# Substitutions in a minibinder against a nuclear transport factor 2 family protein

The target is a nuclear transport factor 2 family protein from Sphingomonadales.

Target sequence: MGRQETALMVLGEIKTGAIDPARFEPDGIWWSNAGFSLSIAEFNGLLGLLHEQTEAGIAVTPGRVLEVDDTVVIEATSHAMLRNGTRYDNRYAFLFRFEDEVLSEVREYSDTAHVFQTFDLQT

Starting minibinder, 76 residues: SAFDDLIERLEEAEAELEKRDSPKAEKQLHAVRALLKFARGFEREFAGLPGDDPEIRAEEARKVLQLQRALDRVMR

Co-folded model of the target and the binder:
């Protein structure tokens, strides 16, 4: 499976509530521009927490896909309907870094304020 | 810090979940570890900001509350 196809598969798995850790190096990480780096197991824990708040998962729609050297860049949007009736829509740039054909890092640039405002934001 | 009680609760939850041997506890454990990283990261961030600014303290309190609610949800 090519690098771009692997990256697209990872984004598609977000809707299911967990991404496949086997696609990553054992010490692979998911970094967010909120300033946090998570192991893939920790990311799946967080993703599961978000997923359970949704009616049908977070659907990620990829847009432009670029590949330079060991990195695939994917611009994307996402959409979810939360069980509390709220809509969640976000915009992203994802940088997928590979060691050979295995992911070593994903860097997620998104509207991090929107996540905190939408998920579990009862005051 | 305003995060002390939250971090203690998260550490206690982590320790308790590490003793269990079930798929549910494993998922909960990973979520708790992610929340610990958020709590410690926010604690460092707010420690670097003016301590007597009421808007900053209010934002700090909101983050603590949000993470407390997230932990409650994880442990259900």
């Amino acid at each position: 499976m090519g690098r771009q196809e692997t990256a697209l598969m990872v984004l598609g798995e977000i809707k299911t509530g967990a991404i496949d850790p086997a696609r990553f190096e054992p010490d692979g990480i998911w970094w967010s521009n909120a300033g946090f780096s998570l192991s893939i197991a920790e990311f799946n824990g967080l993703l599961g927490l978000l997923h359970e708040q949704t009616e049908a998962g977070i659907a990620v729609t990829p847009g432009r896909v670029l590949e330079v050297d060991d990195t695939v860049v994917i611009e994307a949007t996402s959409h979810a309907m939360l069980r509390n009736g709220t809509r969640y829509d976000n915009r992203y740039a994802f940088l997928f870094r590979f060691e050979d054909e295995v992911l070593s890092e994903v860097r997620e640039y998104s509207d991090t304020a929107h996540v905190f405002q939408t998920f579990d934001l009862q005051t | 810090s305003a995060f002390d009680d939250l971090i203690e609760r998260l550490e206690e939850a982590e320790a308790e979940l590490e003793k269990r041997d079930s798929p549910k506890a494993e998922k909960q454990l990973h979520a708790v570890r992610a929340l610990l990283k958020f709590a410690r990261g926010f604690e460092r961030e707010f420690a670097g900001l003016p301590g007597d600014d009421p808007e900053i303290r209010a934002e700090e309190a909101r983050k603590v509350l949000q993470l407390q609610r997230a932990l409650d949800r994880v442990m259900r």

All structures and effects on binding described here come from computational prediction, not from measurement at the bench.

## Polar side chains along helices 2 and 3

The first step, K27L in the binder's helix 2, is predicted to be harmful. Lys27 only grazes target Gly45, and the leucine does little more than brush Asn44 and Gly45. Probably it finds too little cover here to justify replacing a charged side chain with a hydrophobic one. The starting design remains the parent sequence, on which the next step is built.

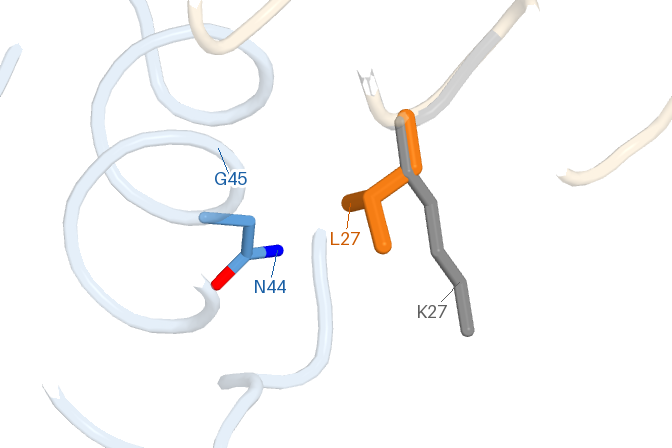
K27L beside target Asn44 and Gly45, with the old side chain in gray, the new one in orange and target residues in blue. These views use one predicted model apiece and draw its polar contacts as dashes; only those that persist from model to model count as bonds in the text.

The calculation strongly disfavors R69F, in helix 3. Arg69 rests against target Thr123, whereas the phenylalanine finds no lasting partner, and binder Ala34 also loses its contact with target Glu42. A rigid ring here may disturb the seating of both helices.

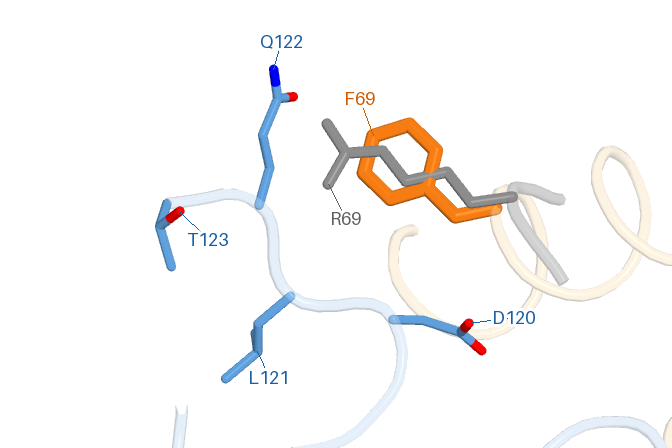
R69F with target Asp120, Leu121, Gln122 and Thr123.

Next, H30T, R33L and F42L go into helix 2 together, and are predicted to be very harmful. In the parent sequence, His30 meets target Ala41, Arg33 lies against target Glu42, and Phe42 touches the target's Phe36 and Phe116. The variant cannot be placed reliably. Losing a positive charge near glutamate or a ring among aromatics could matter, but the effects cannot be separated.

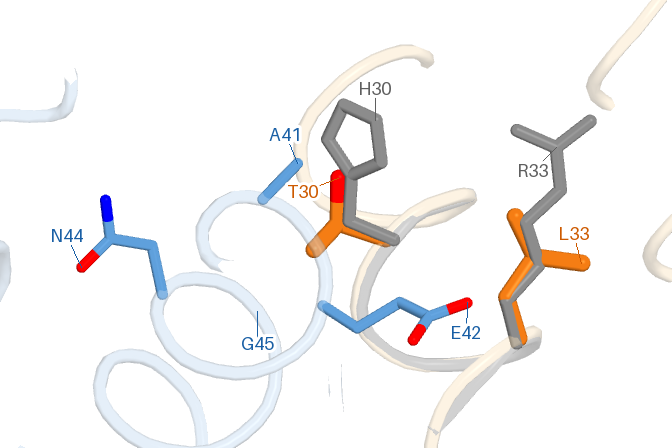
H30T and R33L laid onto the earlier pose, near target Ala41, Glu42, Asn44 and Gly45.

On helix 3, the combination of Q66M, R69F and R73K is strongly disfavored. Beforehand, Gln66 skims target Phe116 and Asp120, Arg69 meets Thr123, and Arg73 lies across target Leu49, Glu52 and Gln53. Afterward, no dependable binding mode emerges. Since R69F is damaging alone, this says little about the other two substitutions.

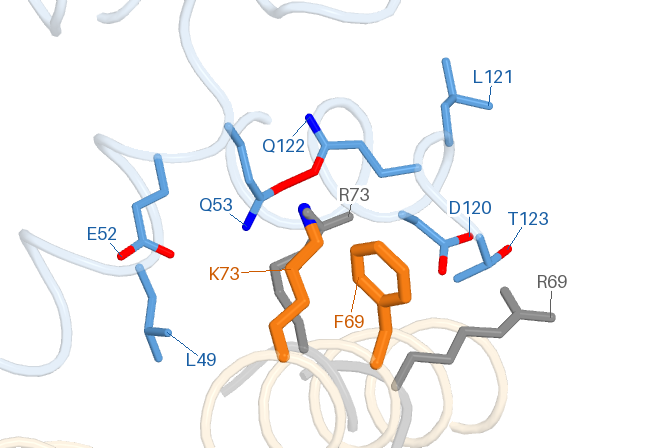
R73K and R69F with target Leu49, Glu52, Gln53 and Asp120 through Thr123.

K63W, also in helix 3, is predicted to do considerable harm. Lys63 leans on target Phe116, and with tryptophan the binder's position becomes uncertain. A slender, flexible lysine may fit beside that ring where a bulky indole cannot. The parent sequence is still the starting design.

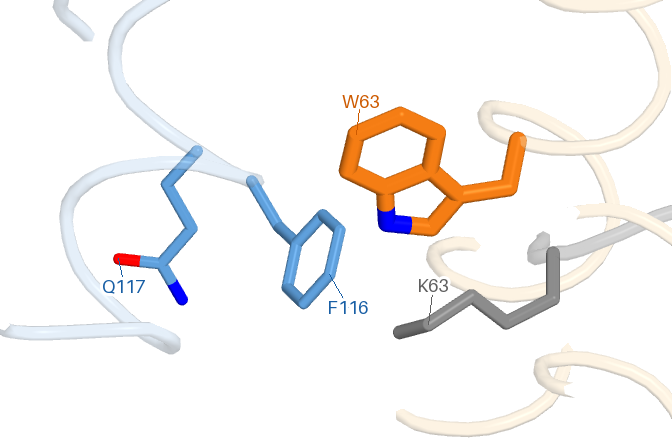
K63W beside target Phe116 and Gln117.

## Around target Leu46 and Leu49

V74A, near the end of helix 3, is predicted to be helpful. Alanine keeps the contact that valine makes with target Leu49, and binder Ala31 now reaches that leucine too. In this setting, the smaller side chain seems to let both helices settle around it. The variant becomes the parent sequence.

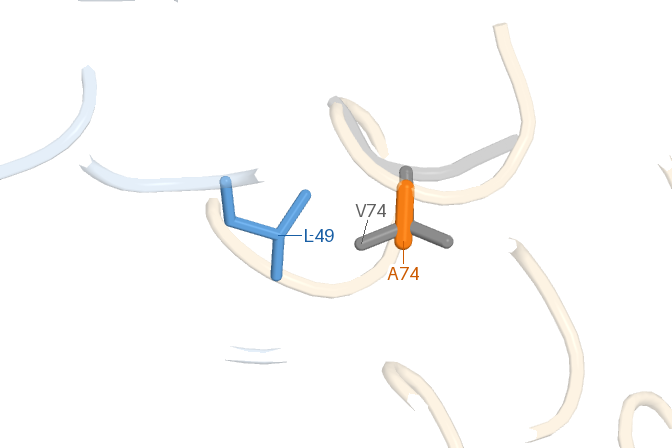
V74A next to target Leu49.

Trimming the same position further, with A74G, is heavily disfavored by the calculation. Glycine hardly reaches target Leu49, the binder shifts, and binder Arg73 comes away from Leu49 as well. The alanine methyl probably supplies a needed minimum of packing, and glycine may also loosen the helix. Ala74 stays.

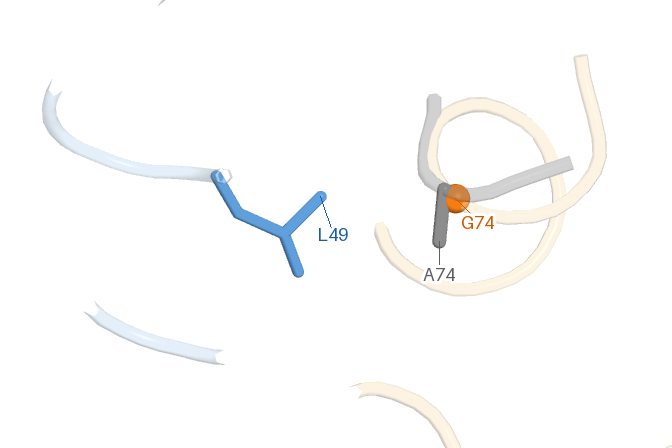
A74G next to target Leu49.

The next step combines A31L and F38E in helix 2 with Q66H in helix 3, and is predicted to be very harmful. In the parent sequence, Ala31 sits against target Gly45 and Leu49, and Phe38 against target Phe36 and Leu46. Gln66 now contacts target Phe116 and hydrogen-bonds to its backbone. The variant has no trustworthy placement. A carboxylate facing hydrophobic residues is a natural suspect, though it is not tested alone.

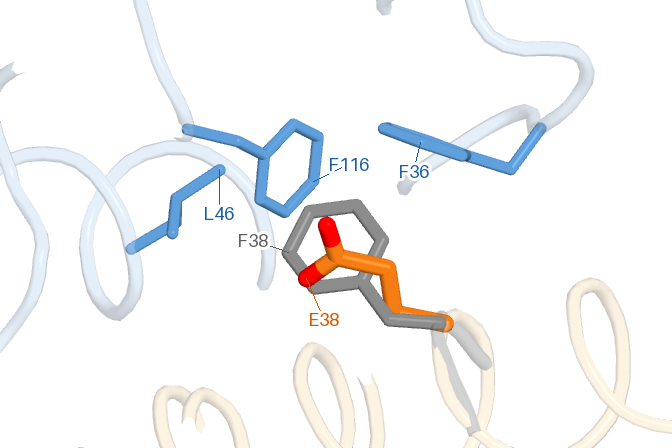
F38E laid onto the earlier pose, with target Phe36, Leu46 and Phe116.

## The target's strand and C-terminal tail

K37L, in helix 2, is strongly disfavored. Lys37 forms a salt bridge with target Glu42, hydrogen-bonds to the backbone of Ser37, and lies along Leu38. Leucine can make neither polar interaction, and the predicted complex becomes unreliable. This suggests that the site suits a polar side chain, and the lysine is retained.

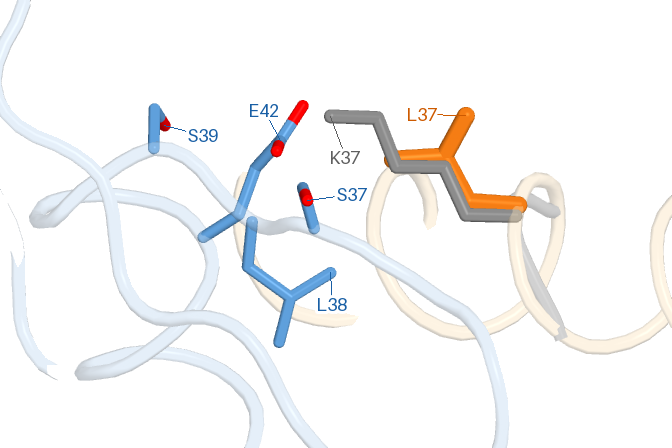
K37L laid onto the earlier pose, with target Ser37, Leu38, Ser39 and Glu42.

Q66W, in helix 3, is strongly favored. Tryptophan gives up the glutamine's hydrogen bond to the backbone of target Phe116, but still packs against that residue and extends to Leu121. Covering these hydrophobic side chains with a broad ring apparently outweighs the lost bond. Trp66 joins Ala74 in the parent sequence.

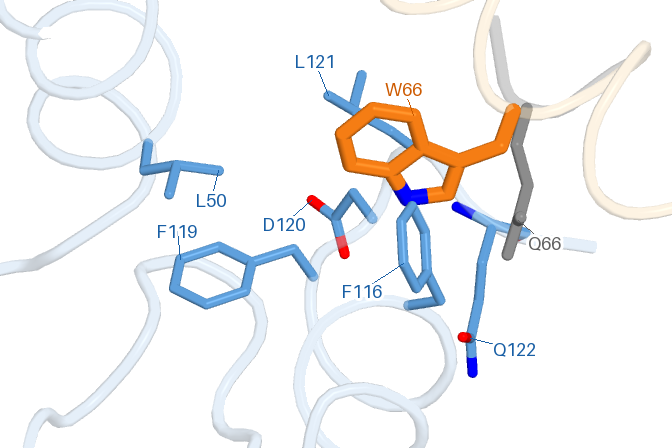
Q66W among target Leu50, Phe116, Phe119 and Leu121.

One helical turn along, R69A is predicted to be harmless, with no real gain. Arg69 by now rests on target Leu121, and alanine manages to touch both Leu121 and Gln122. The long, charged side chain thus looks dispensable, which suggests that the earlier trouble with phenylalanine comes from the ring itself. The substitution is not carried forward.

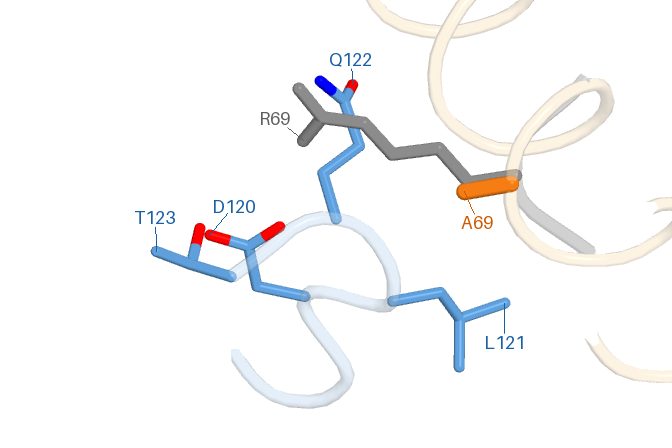
R69A with target Asp120, Leu121, Gln122 and Thr123.

Taken together, R33L, W66F and R76N are disfavored by the calculation. Leu33 keeps the arginine's contact with target Glu42, though without a complementary charge. Phe66 retains target Phe116 and Leu121 and adds Phe119, while binder position 76, at the chain's end, has no stable partner either way. The contacts do not readily explain the decline, and the set is dropped.

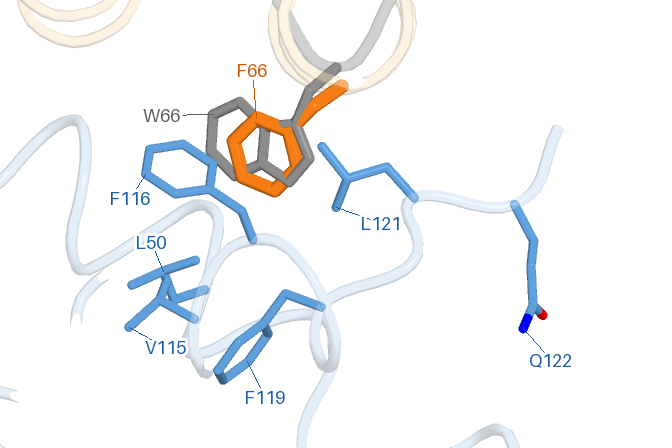
W66F among target Leu50, Val115, Phe116, Phe119 and Leu121.

The charge reversal K37D comes out as harmless in the prediction. Aspartate loses the salt bridge and packing with target Glu42, but keeps the Ser37 backbone hydrogen bond and the Leu38 contact, while binder Phe38 gains a contact with target Ala34. Set beside K37L, this suggests that polarity matters more than the sign of the charge, although the two arise in different backgrounds. The parent sequence keeps Lys37.

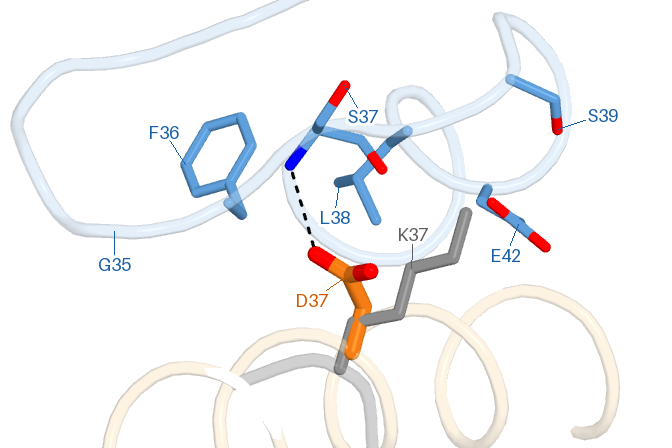
K37D alongside target Ser37, Leu38 and Glu42.

## The helix 2 face and its helix 3 neighbors

The calculation neither favors nor disfavors A31V. Valine stays against target Gly45 but loses the alanine's contact with Leu49, and binder Ala74 parts from that leucine too. There seems to be room for a somewhat larger side chain, but no benefit from it, so Ala31 remains.

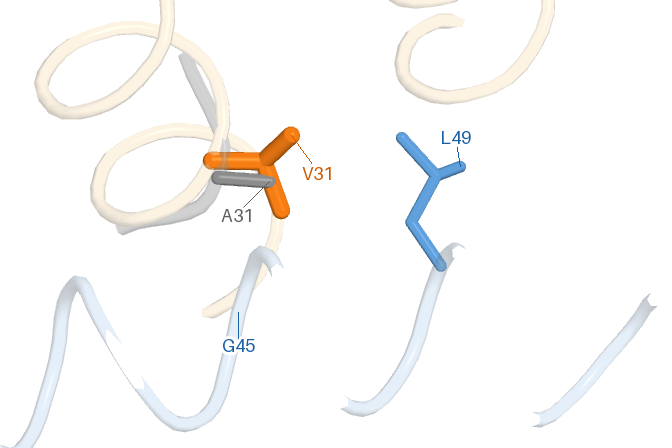
A31V with target Gly45 and Leu49.

H30D, F38M and G41N, made together along helix 2, are predicted to be helpful. Asp30 touches target Ala41 as the histidine does, and Met38 takes over the phenylalanine's contacts with target Phe36, Leu46 and Phe116. Where Gly41 has no steady partner, Asn41 hydrogen-bonds to the backbone of target Gly35. Meanwhile, binder Lys37 loses its bond to target Ser37. The new hydrogen bond and the flexibility of methionine are both plausible contributors, but neither is isolated. All three substitutions enter the parent sequence.

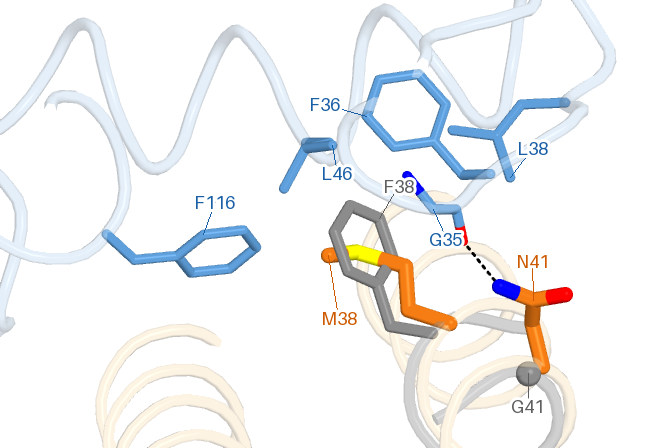
F38M and G41N with target Gly35, Phe36, Leu38, Leu46 and Phe116.

Restoring valine in helix 3, with A74V, is predicted to be harmless. Either residue contacts target Leu49, and with valine binder Ala31 loses its hold on that leucine, mirroring the earlier change. This time the outcome scarcely moves, so alanine's advantage appears to depend on the rest of the interface. Ala74 is kept.

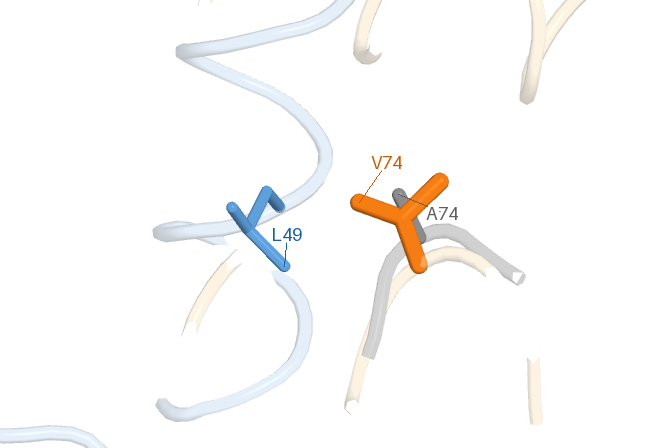
A74V next to target Leu49.

M38Q, in helix 2, is disfavored by the calculation. Glutamine still touches target Phe36, but lets go of Leu46 and Phe116. Because it is about as long as methionine, the likely cause is its polar amide, a poor match for this hydrophobic cluster. Met38 stays.

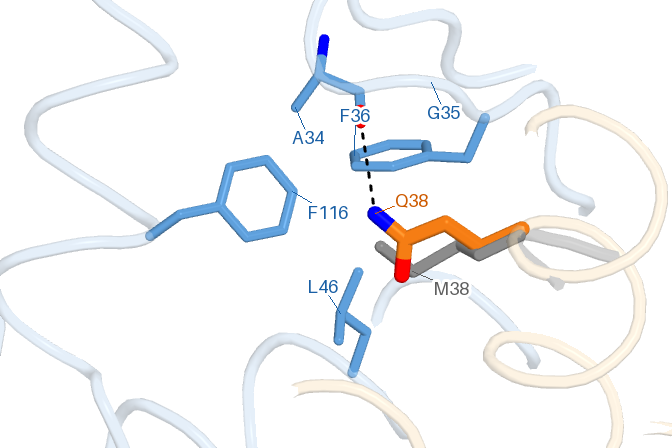
M38Q with target Phe36, Leu46 and Phe116.

With R69Q, in helix 3, the prediction is essentially unchanged. Arg69 at this point contacts target Leu121 and Gln122, and glutamine holds only Leu121. As with alanine, the positive charge seems to count for little, and the parent sequence stands.

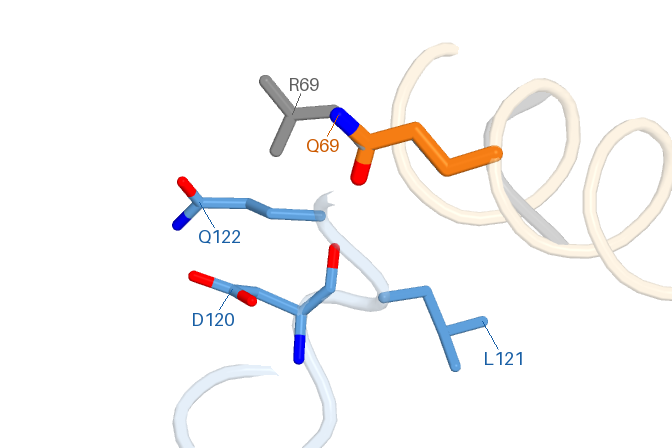
R69Q with target Asp120, Leu121 and Gln122.

## The whole interface

The best design overall carries H30D, F38M, G41N, Q66W and V74A. The calculation strongly favors it over the starting design, and its interface is predicted with confidence.

Final sequence: SAFDDLIERLEEAEAELEKRDSPKAEKQLDAVRALLKMARNFEREFAGLPGDDPEIRAEEARKVLWLQRALDRAMR

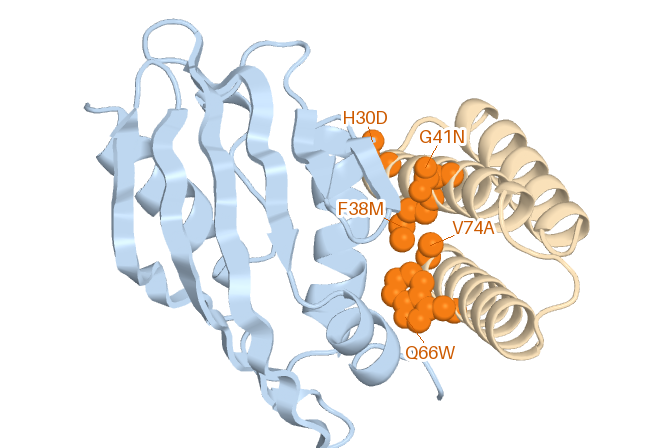
The final complex, with the target in pale blue, the binder in pale orange and side chains that differ from the start as orange spheres.

The predictions favor a binder that covers the target's hydrophobic surface from two helices. The clearest single gain comes from tryptophan at binder position 66, which in the final model lies against target Phe116, Phe119, Asp120 and Leu121 and hydrogen-bonds to the Phe119 backbone. Position 38 suits a hydrophobic side chain, methionine or phenylalanine, facing target Phe36, Leu46 and Phe116. Binder Phe42 and Lys63 also flank Phe116 and seem worth keeping, though Phe42 is never changed alone.

Around target Gly45 and Leu49, the models favor small nonpolar residues at binder positions 31 and 74: alanine serves at both, and valine is tolerated in the later designs. Along the target's strand, they accept lysine or aspartate at binder position 37, and Asn41 adds a backbone hydrogen bond as part of a favored combination. Position 69 accommodates arginine, alanine or glutamine.

Added hydrophobicity is therefore favored only where it appears to fit. The predictions argue against leucine at binder positions 27 and 37, tryptophan at 63 and phenylalanine at 69, and also against giving up existing packing with glutamine at 38 or glycine at 74.